Client: Which surface of the target does this nanobody cover? The target is an ArsR/SmtB family metalloregulator transcription factor.

Target sequence: MSPLSFYKCLADDTRLKILLLLVTHKSLCVCDLIDALSLSQPKISRHLADLRKCNVVEAQRQGKWMYYQLHTGLPEWAQRVLKTTEQANQDYMQEAYNRLEHAMSNNCQETSS

Starting nanobody: EVQLVESGGGLVQPGGSLRLSCAASGFLSISGAYIGWVRRAPGKGEELVARILPYSGDTYYADSVKGRFTISADISKNTAYLQMNSLRVEDTAVYYCARRDIYLKRSGRPVIWGQGTLVTVSS

Here is the predicted structure of the unmutated complex.
């Protein structure tokens, strides 16, 4: 992976936020990203496809759920760029973190009523 | 692979102090979710001692430790700390660092656990 290819993959507000969430959580499904970013499922799925094409994220199926994580082949320097970016820019992520923590605090008790 | 690496436990006399540390290894940043300590004493269940949300500074303390324990986080070091002052015999327990992780929410316990650190308060 070239540095230019990596930075081009990050150059989108939504893709960057997805990646920074994956620095703070081991893996996420589409529903988690919808909750955190308050975006539509088609928009989230499109950006995940772009991140897979550039080999920055990978997907694994676990039962009915598709989970996304940082690609295991991501070079150490690229991982460090993402981690450093997240650690210095919590304000950029504050709303996403708030939504995700709220979602984790709710018991998954939907589908009723 | 994400791990929570704990340190700082040991034997201390009543009224003494200890500082527990919990460092997240690998790519995981601690900033985005609650991190804290749960303790387990012999014959007792789990007790949430304290937690902090590092990006906002929001904290919680159990009533049994308020005014004696202080939780903090240093995001740049990817580490949370529990300062334990005025320790009492009843604080004797294994202290587990615990961090919420959304990957685990579907397993019913959305928490990554450390290995546990023994704190013994005894004359």
């Amino acid at each position: 992976m070239s540095p230019l290819s990596f930075y081009k993959c990050l150059a989108d507000d939504t893709r960057l936020k997805i990646l920074l969430l994956l620095v703070t959580h081991k893996s996420l499904c589409v529903c988690d990203l919808i909750d955190a970013l308050s975006l539509s499922q088609p928009k989230i799925s499109r950006h995940l496809a772009d991140l897979r094409k550039c080999n920055v994220v990978e997907a694994q199926r676990q039962g009915k759920w598709m989970y996304y994580q940082l690609h295991t082949g991501l070079p150490e320097w690229a991982q460090r760029v993402l981690k450093t970016t997240e650690q210095a820019n919590q304000d950029y992520m504050q709303e996403a973190y708030n939504r995700l923590e709220h979602a984790m605090s709710n018991n998954c008790q939907e589908t009723s009523s | 692979e994400v791990q929570l690496v704990e340190s700082g436990g040991g034997l201390v006399q009543p009224g003494g102090s200890l500082r527990l540390s919990c460092a997240a290894s690998g790519f995981l940043s601690i900033s985005g979710a609650y991190i804290g300590w749960v303790r387990r004493a012999p014959g007792k269940g789990e007790e949430l001692v304290a937690r902090i949300l590092p990006y906002s500074g929001d904290t919680y303390y159990a009533d049994s430790v308020k005014g004696r324990f202080t939780i903090s986080a240093d995001i740049s070091k990817n580490t949370a700390y529990l300062q334990m002052n005025s320790l009492r015999v009843e604080d004797t327990a294994v202290y587990y660092c615990a961090r919420r992780d959304i990957y685990l929410k579907r397993s019913g316990r959305p928490v990554i656990w450390g290995q546990g650190t023994l704190v013994t308060v005894s004359s």

Consultant: A mostly helical surface, chiefly target residues V23 to D32 and K83 to S105. The binder's CDR1 loop lies by target H25 and E86, CDR2 by Y97, and CDR3 by D32 and M104. Numbering is sequential along each chain. All structures and binding effects here are computed, so experiments might show something different.

Client: In the first trial, I102R replaces a CDR3 isoleucine resting against target H25, L28, D32, L100 and M104. Is this variant predicted to be the better binder?

Consultant: No, predicted far worse. It cannot be placed reliably on the target. A long, charged side chain probably fits poorly in this partly hydrophobic patch.

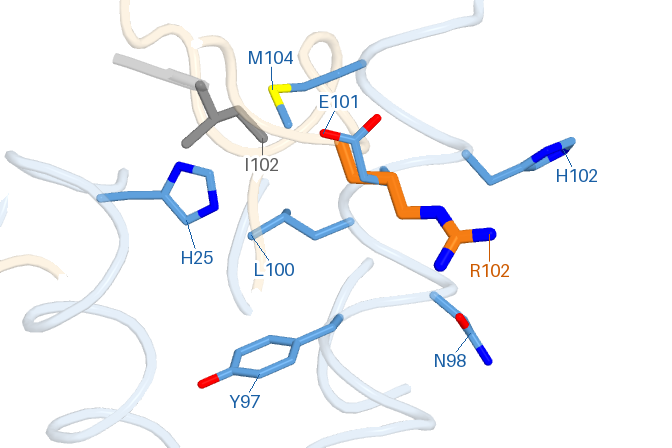
I102R is laid onto the earlier pose near target H25, L100 and M104, with the old side chain gray, the new one orange and target residues blue. Each close-up shows one of several predicted models, with close polar atoms joined by dashes; some don't hold up in repeat predictions, and the text doesn't count them.

Client: I102A/Y103V changes that isoleucine and its neighbor, which touches target Y67 and hydrogen-bonds to Q62. Hypothetically, would binding be worse or better?

Consultant: Better, by prediction, and this becomes the working design. Neither new residue holds a steady contact, and binder R100 loses its salt bridge to target E101, so the contacts don't explain the gain.

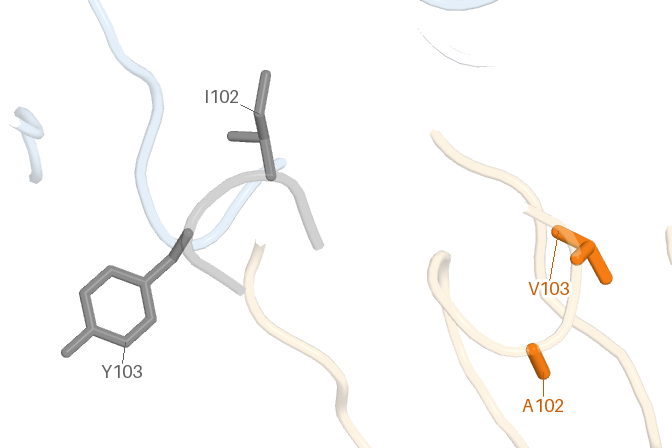
I102A/Y103V is shown on the new pose, with no target residue near enough to draw.

Client: In CDR3, L104 has no stable contact and K105 now touches target N107. Is L104V/K105Y going to bind worse?

Consultant: Yes, predicted worse. V104 stays free, while Y105 leans on target M104 and hydrogen-bonds to its backbone. Losing a positive charge near acidic target residues may hurt, but neither mutation is isolated.

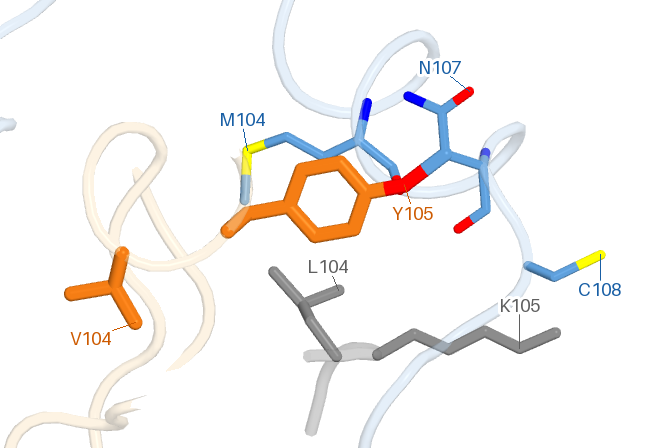
L104V/K105Y is shown on the new pose beside target M104, N107 and C108.

Client: I30 in CDR1 grazes target T24, and L53 in CDR2 rests on target E101. How does I30V/L53V look for binding?

Consultant: Poor; predicted binding deteriorates sharply, and no dependable pose emerges. Shortening either side chain might remove support for its loop.

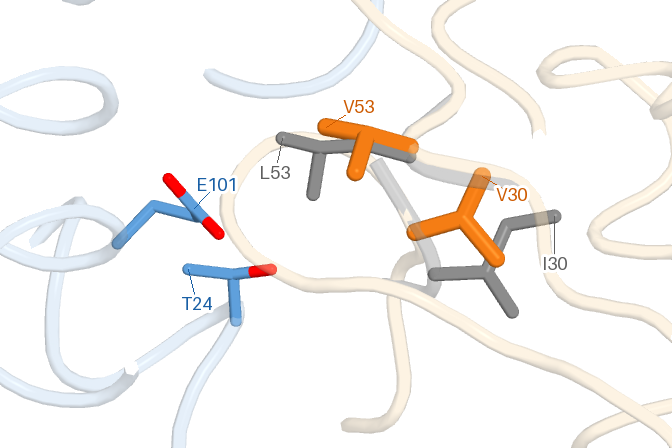
I30V/L53V is laid onto the earlier pose beside target T24 and E101.

Client: L53H/R109M changes the same leucine and a CDR3 arginine with no steady target contact. Is it predicted to be the better binder?

Consultant: No, predicted worse. Its placement is uncertain, so there are no trustworthy contacts to explain why.

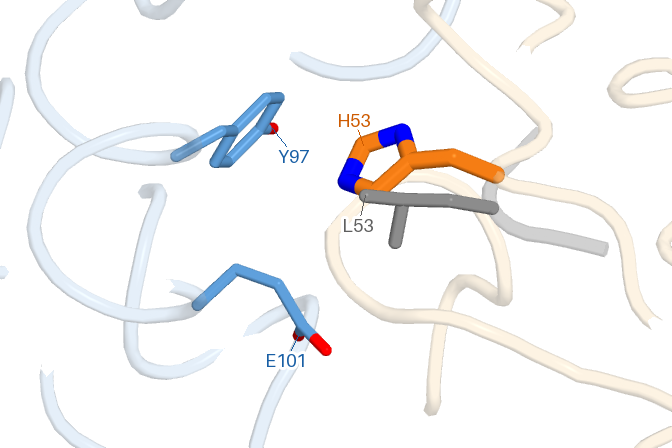
L53H is shown with target Y97 and E101.

Client: S31 in CDR1 hydrogen-bonds to target E86, while G108 in CDR3 has no regular partner. Would S31G/G108A make binding worse or better?

Consultant: Much worse, in the prediction, with no settled pose. Glycine lacks the hydroxyl that bonds to target E86, a plausible cost, though the alanine could also strain CDR3.

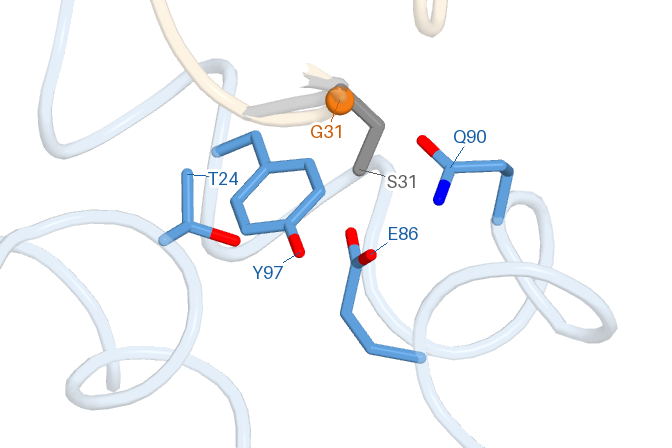
S31G is shown with target T24, E86, Q90 and Y97.

Client: K105R replaces the binder lysine lying against target N107. Is it going to bind worse?

Consultant: No, predicted better, and it joins the working design. R105 forms salt bridges with target D32 and D35, hydrogen-bonds to the A103 backbone and touches C108. Arginine's broad charged group probably spans those acids better than lysine can. Binder R100 also regains its bridge to target E101.

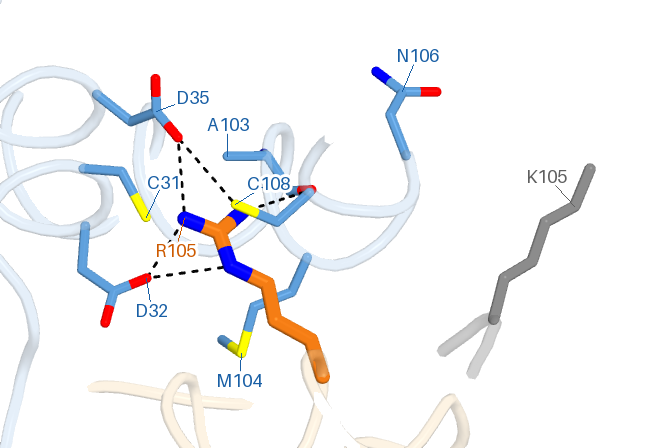
K105R is shown on the new pose with target D32, D35, A103 and C108.

Client: Binder A102 now touches target H25, L100 and M104, with a backbone hydrogen bond to H25. How does restoring isoleucine, A102I, look?

Consultant: Poor; predicted binding falls steeply. Isoleucine touches the same residues but loses the hydrogen bond. Its bulk may hold the loop's backbone away from target H25.

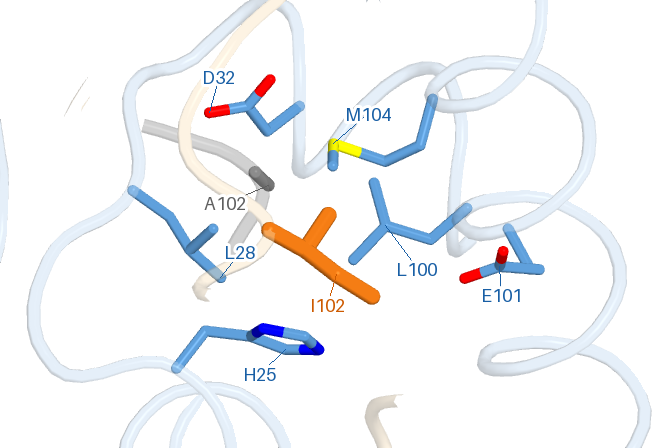
A102I is shown with target H25, L100 and M104.

Client: In CDR3, V103 touches target S27 and Y67, while R106 touches target C29, W65 and Y67 and forms a salt bridge with D32. Is V103S/R106Y predicted to be the better binder?

Consultant: Yes, predicted better, and both mutations enter the working design. S103 sits against target K26 and S27, while Y106 only brushes target C29, C31, D32 and Y67. Serine may suit its polar surroundings, but the contacts don't clearly explain the gain, and neither mutation can take the credit alone.

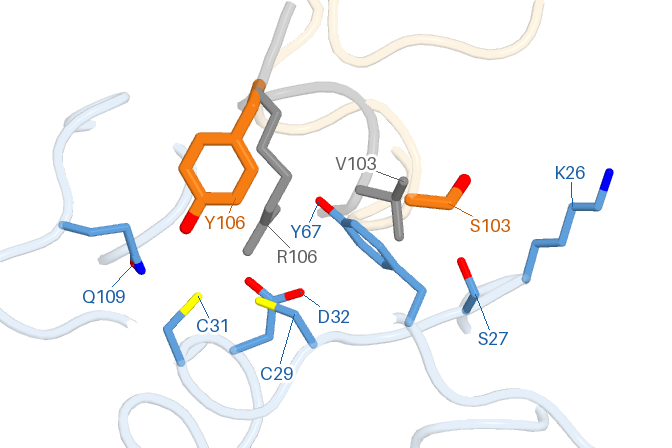
V103S/R106Y is shown with target K26, S27, C29, D32 and Y67.

Client: Y55 in CDR2 lies along target Q90, Q94, Y97 and N98, hydrogen-bonding to N98's side chain and backbone. Hypothetically, would Y55F make binding worse or better?

Consultant: Worse, as modelled. Phenylalanine keeps the same neighbors but loses the hydrogen bonds, and binder L53 loses contact with target E101. The hydroxyl seems to help anchor CDR2.

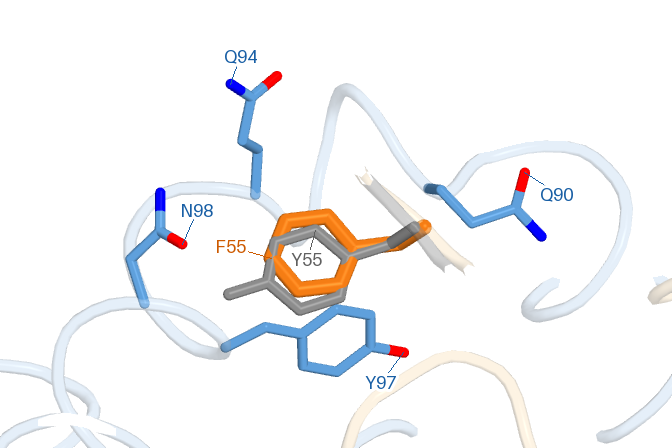
Y55F is shown with target Q90, Q94, Y97 and N98.

Client: Binder S31 bonds to target E86 and touches Q90, and binder S103 meets target K26 and S27. Is S31A/S103G going to bind worse?

Consultant: Yes, predicted far worse. A31 still touches target Q90 but loses the E86 bond, and G103 makes only glancing contacts. Binder R100 also loses its bond to target S105. The missing hydroxyl at 31, a looser CDR3 or both could be responsible.

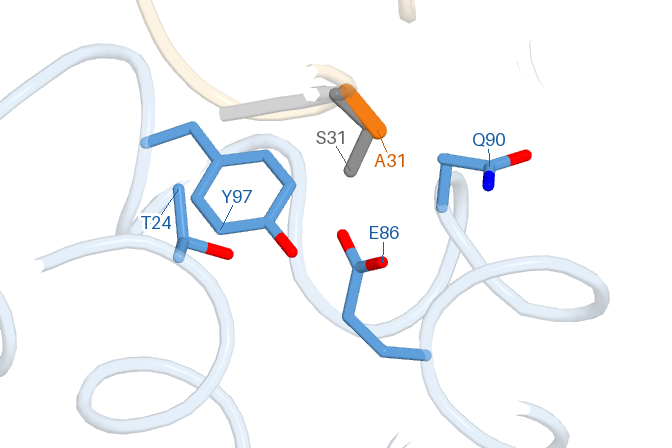
S31A is shown with target T24, E86, Q90 and Y97.

Client: A102L/S103G changes the alanine bonded to target H25 and the serine beside target K26 and S27. How does it look for binding?

Consultant: Poor; predicted binding deteriorates, and the nanobody shifts. L102 keeps the backbone bond but now lies against target Y97 and E101, G103 skims target L100, and binder Y34 lets go of target E101. Added bulk beside a flexible glycine may reposition the loop.

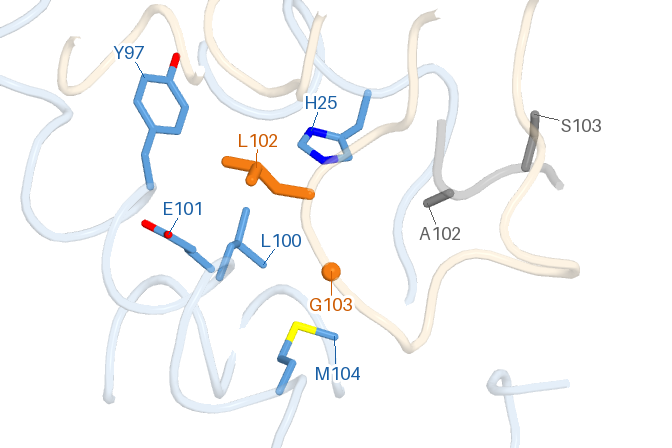
A102L/S103G is shown on the new pose with target H25, Y97, L100 and E101.

Client: R100 in CDR3 forms a salt bridge with target E101, rests on M104, and hydrogen-bonds to S105 and the M104 backbone. Is R100I predicted to be the better binder?

Consultant: No, predicted far worse, with no reliable placement. An isoleucine side chain supplies neither charge nor hydrogen bonds, which is the likely reason.

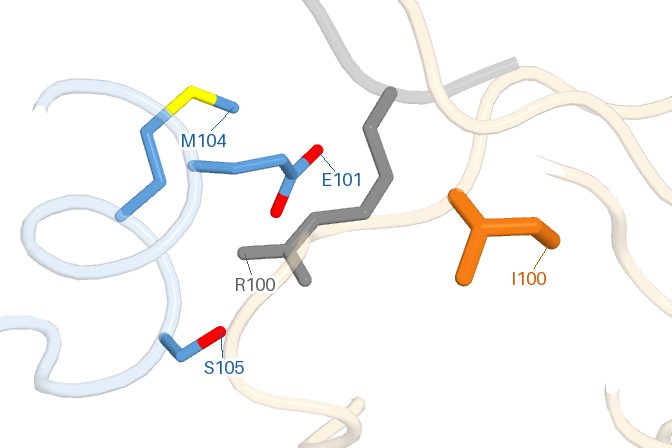
R100I is laid onto the earlier pose beside target E101, M104 and S105.

Client: S31G/Y55R replaces the serine bonded to target E86 and the tyrosine bonded to target N98. Would binding be worse or better?

Consultant: Far worse, by prediction. G31 only grazes target E86 and Q90. R55 touches target Q90 and Y97 and still bonds to N98, but loses Q94 and the bond to N98's backbone. CDR1 and CDR2 probably both lose some grip.

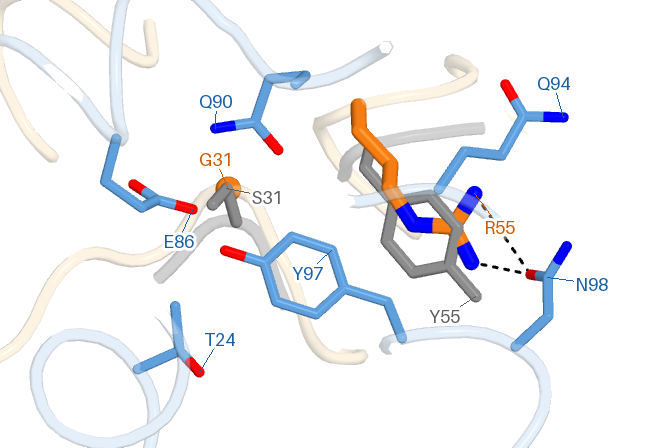
S31G/Y55R is shown with target E86, Q90, Q94, Y97 and N98.

Client: Y55N/A102V changes that tyrosine and the alanine against target H25. Is it going to bind worse?

Consultant: Yes, predicted much worse, and the pose moves. N55 retains only target Y97, V102 has no lasting contact, and binder R100 loses its salt bridge. Asparagine may be too short to replace the ring, and branched valine may crowd CDR3.

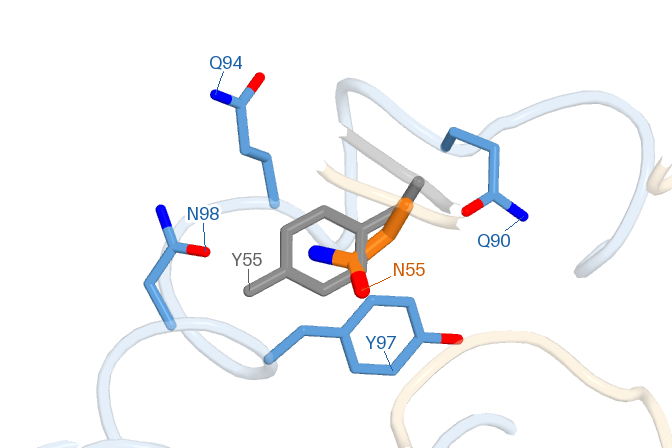
Y55N is shown with target Q90, Q94, Y97 and N98.

Client: Binder I30 now has no steady contact, while R105 pairs with target D32 and D35 and touches A103 and M104. How does I30L/R105K look?

Consultant: Poor; predicted binding declines. L30 stays out of steady contact, and K105 bridges only to target D32. That fits the earlier preference for arginine, although I30L may contribute.

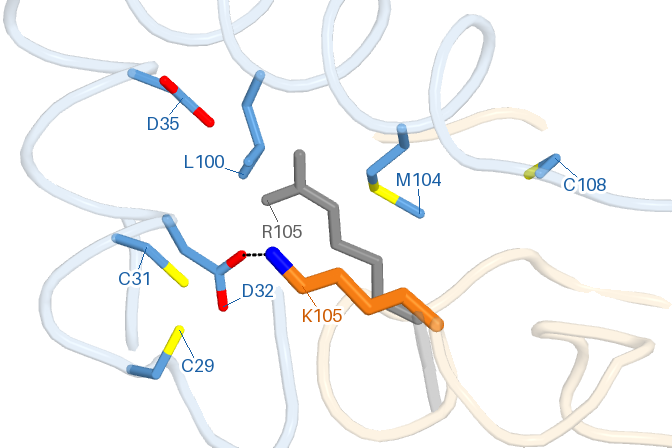
R105K is shown with target D32, D35 and M104.

Client: Which design ranks highest overall?

Consultant: The working design carrying I102A/Y103S/K105R/R106Y relative to the start, which is predicted to bind far better than that starting nanobody.

Its sequence: EVQLVESGGGLVQPGGSLRLSCAASGFLSISGAYIGWVRRAPGKGEELVARILPYSGDTYYADSVKGRFTISADISKNTAYLQMNSLRVEDTAVYYCARRDASLRYSGRPVIWGQGTLVTVSS

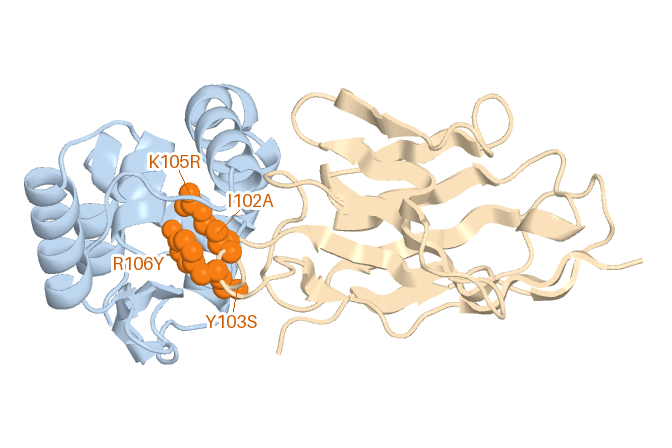
The whole final complex is shown with the target pale blue, the binder pale orange and side chains that differ from the start as orange spheres.

Client: So what does this target want from a binder?

Consultant: The predictions favor arginines facing its acidic residues: binder R100 at target E101, and binder R105 at target D32 and D35. They favor tyrosine at binder position 55, with its ring along the helix and hydrogen bonds to target N98, and a small alanine at 102, whose backbone can approach target H25. Serine at binder 31, bonded to target E86, also looks useful, as does the binder's S103 and Y106 combination, though that evidence comes from paired mutations.

They disfavor bulk at binder position 102, removing the polar groups at 55 or 100, and lysine in place of arginine at 105. Every variant altering binder I30 or L53, or introducing glycine at 31 or 103, also ranks lower, always alongside another mutation. A larger side chain that touches more of this target is not necessarily predicted to bind it better.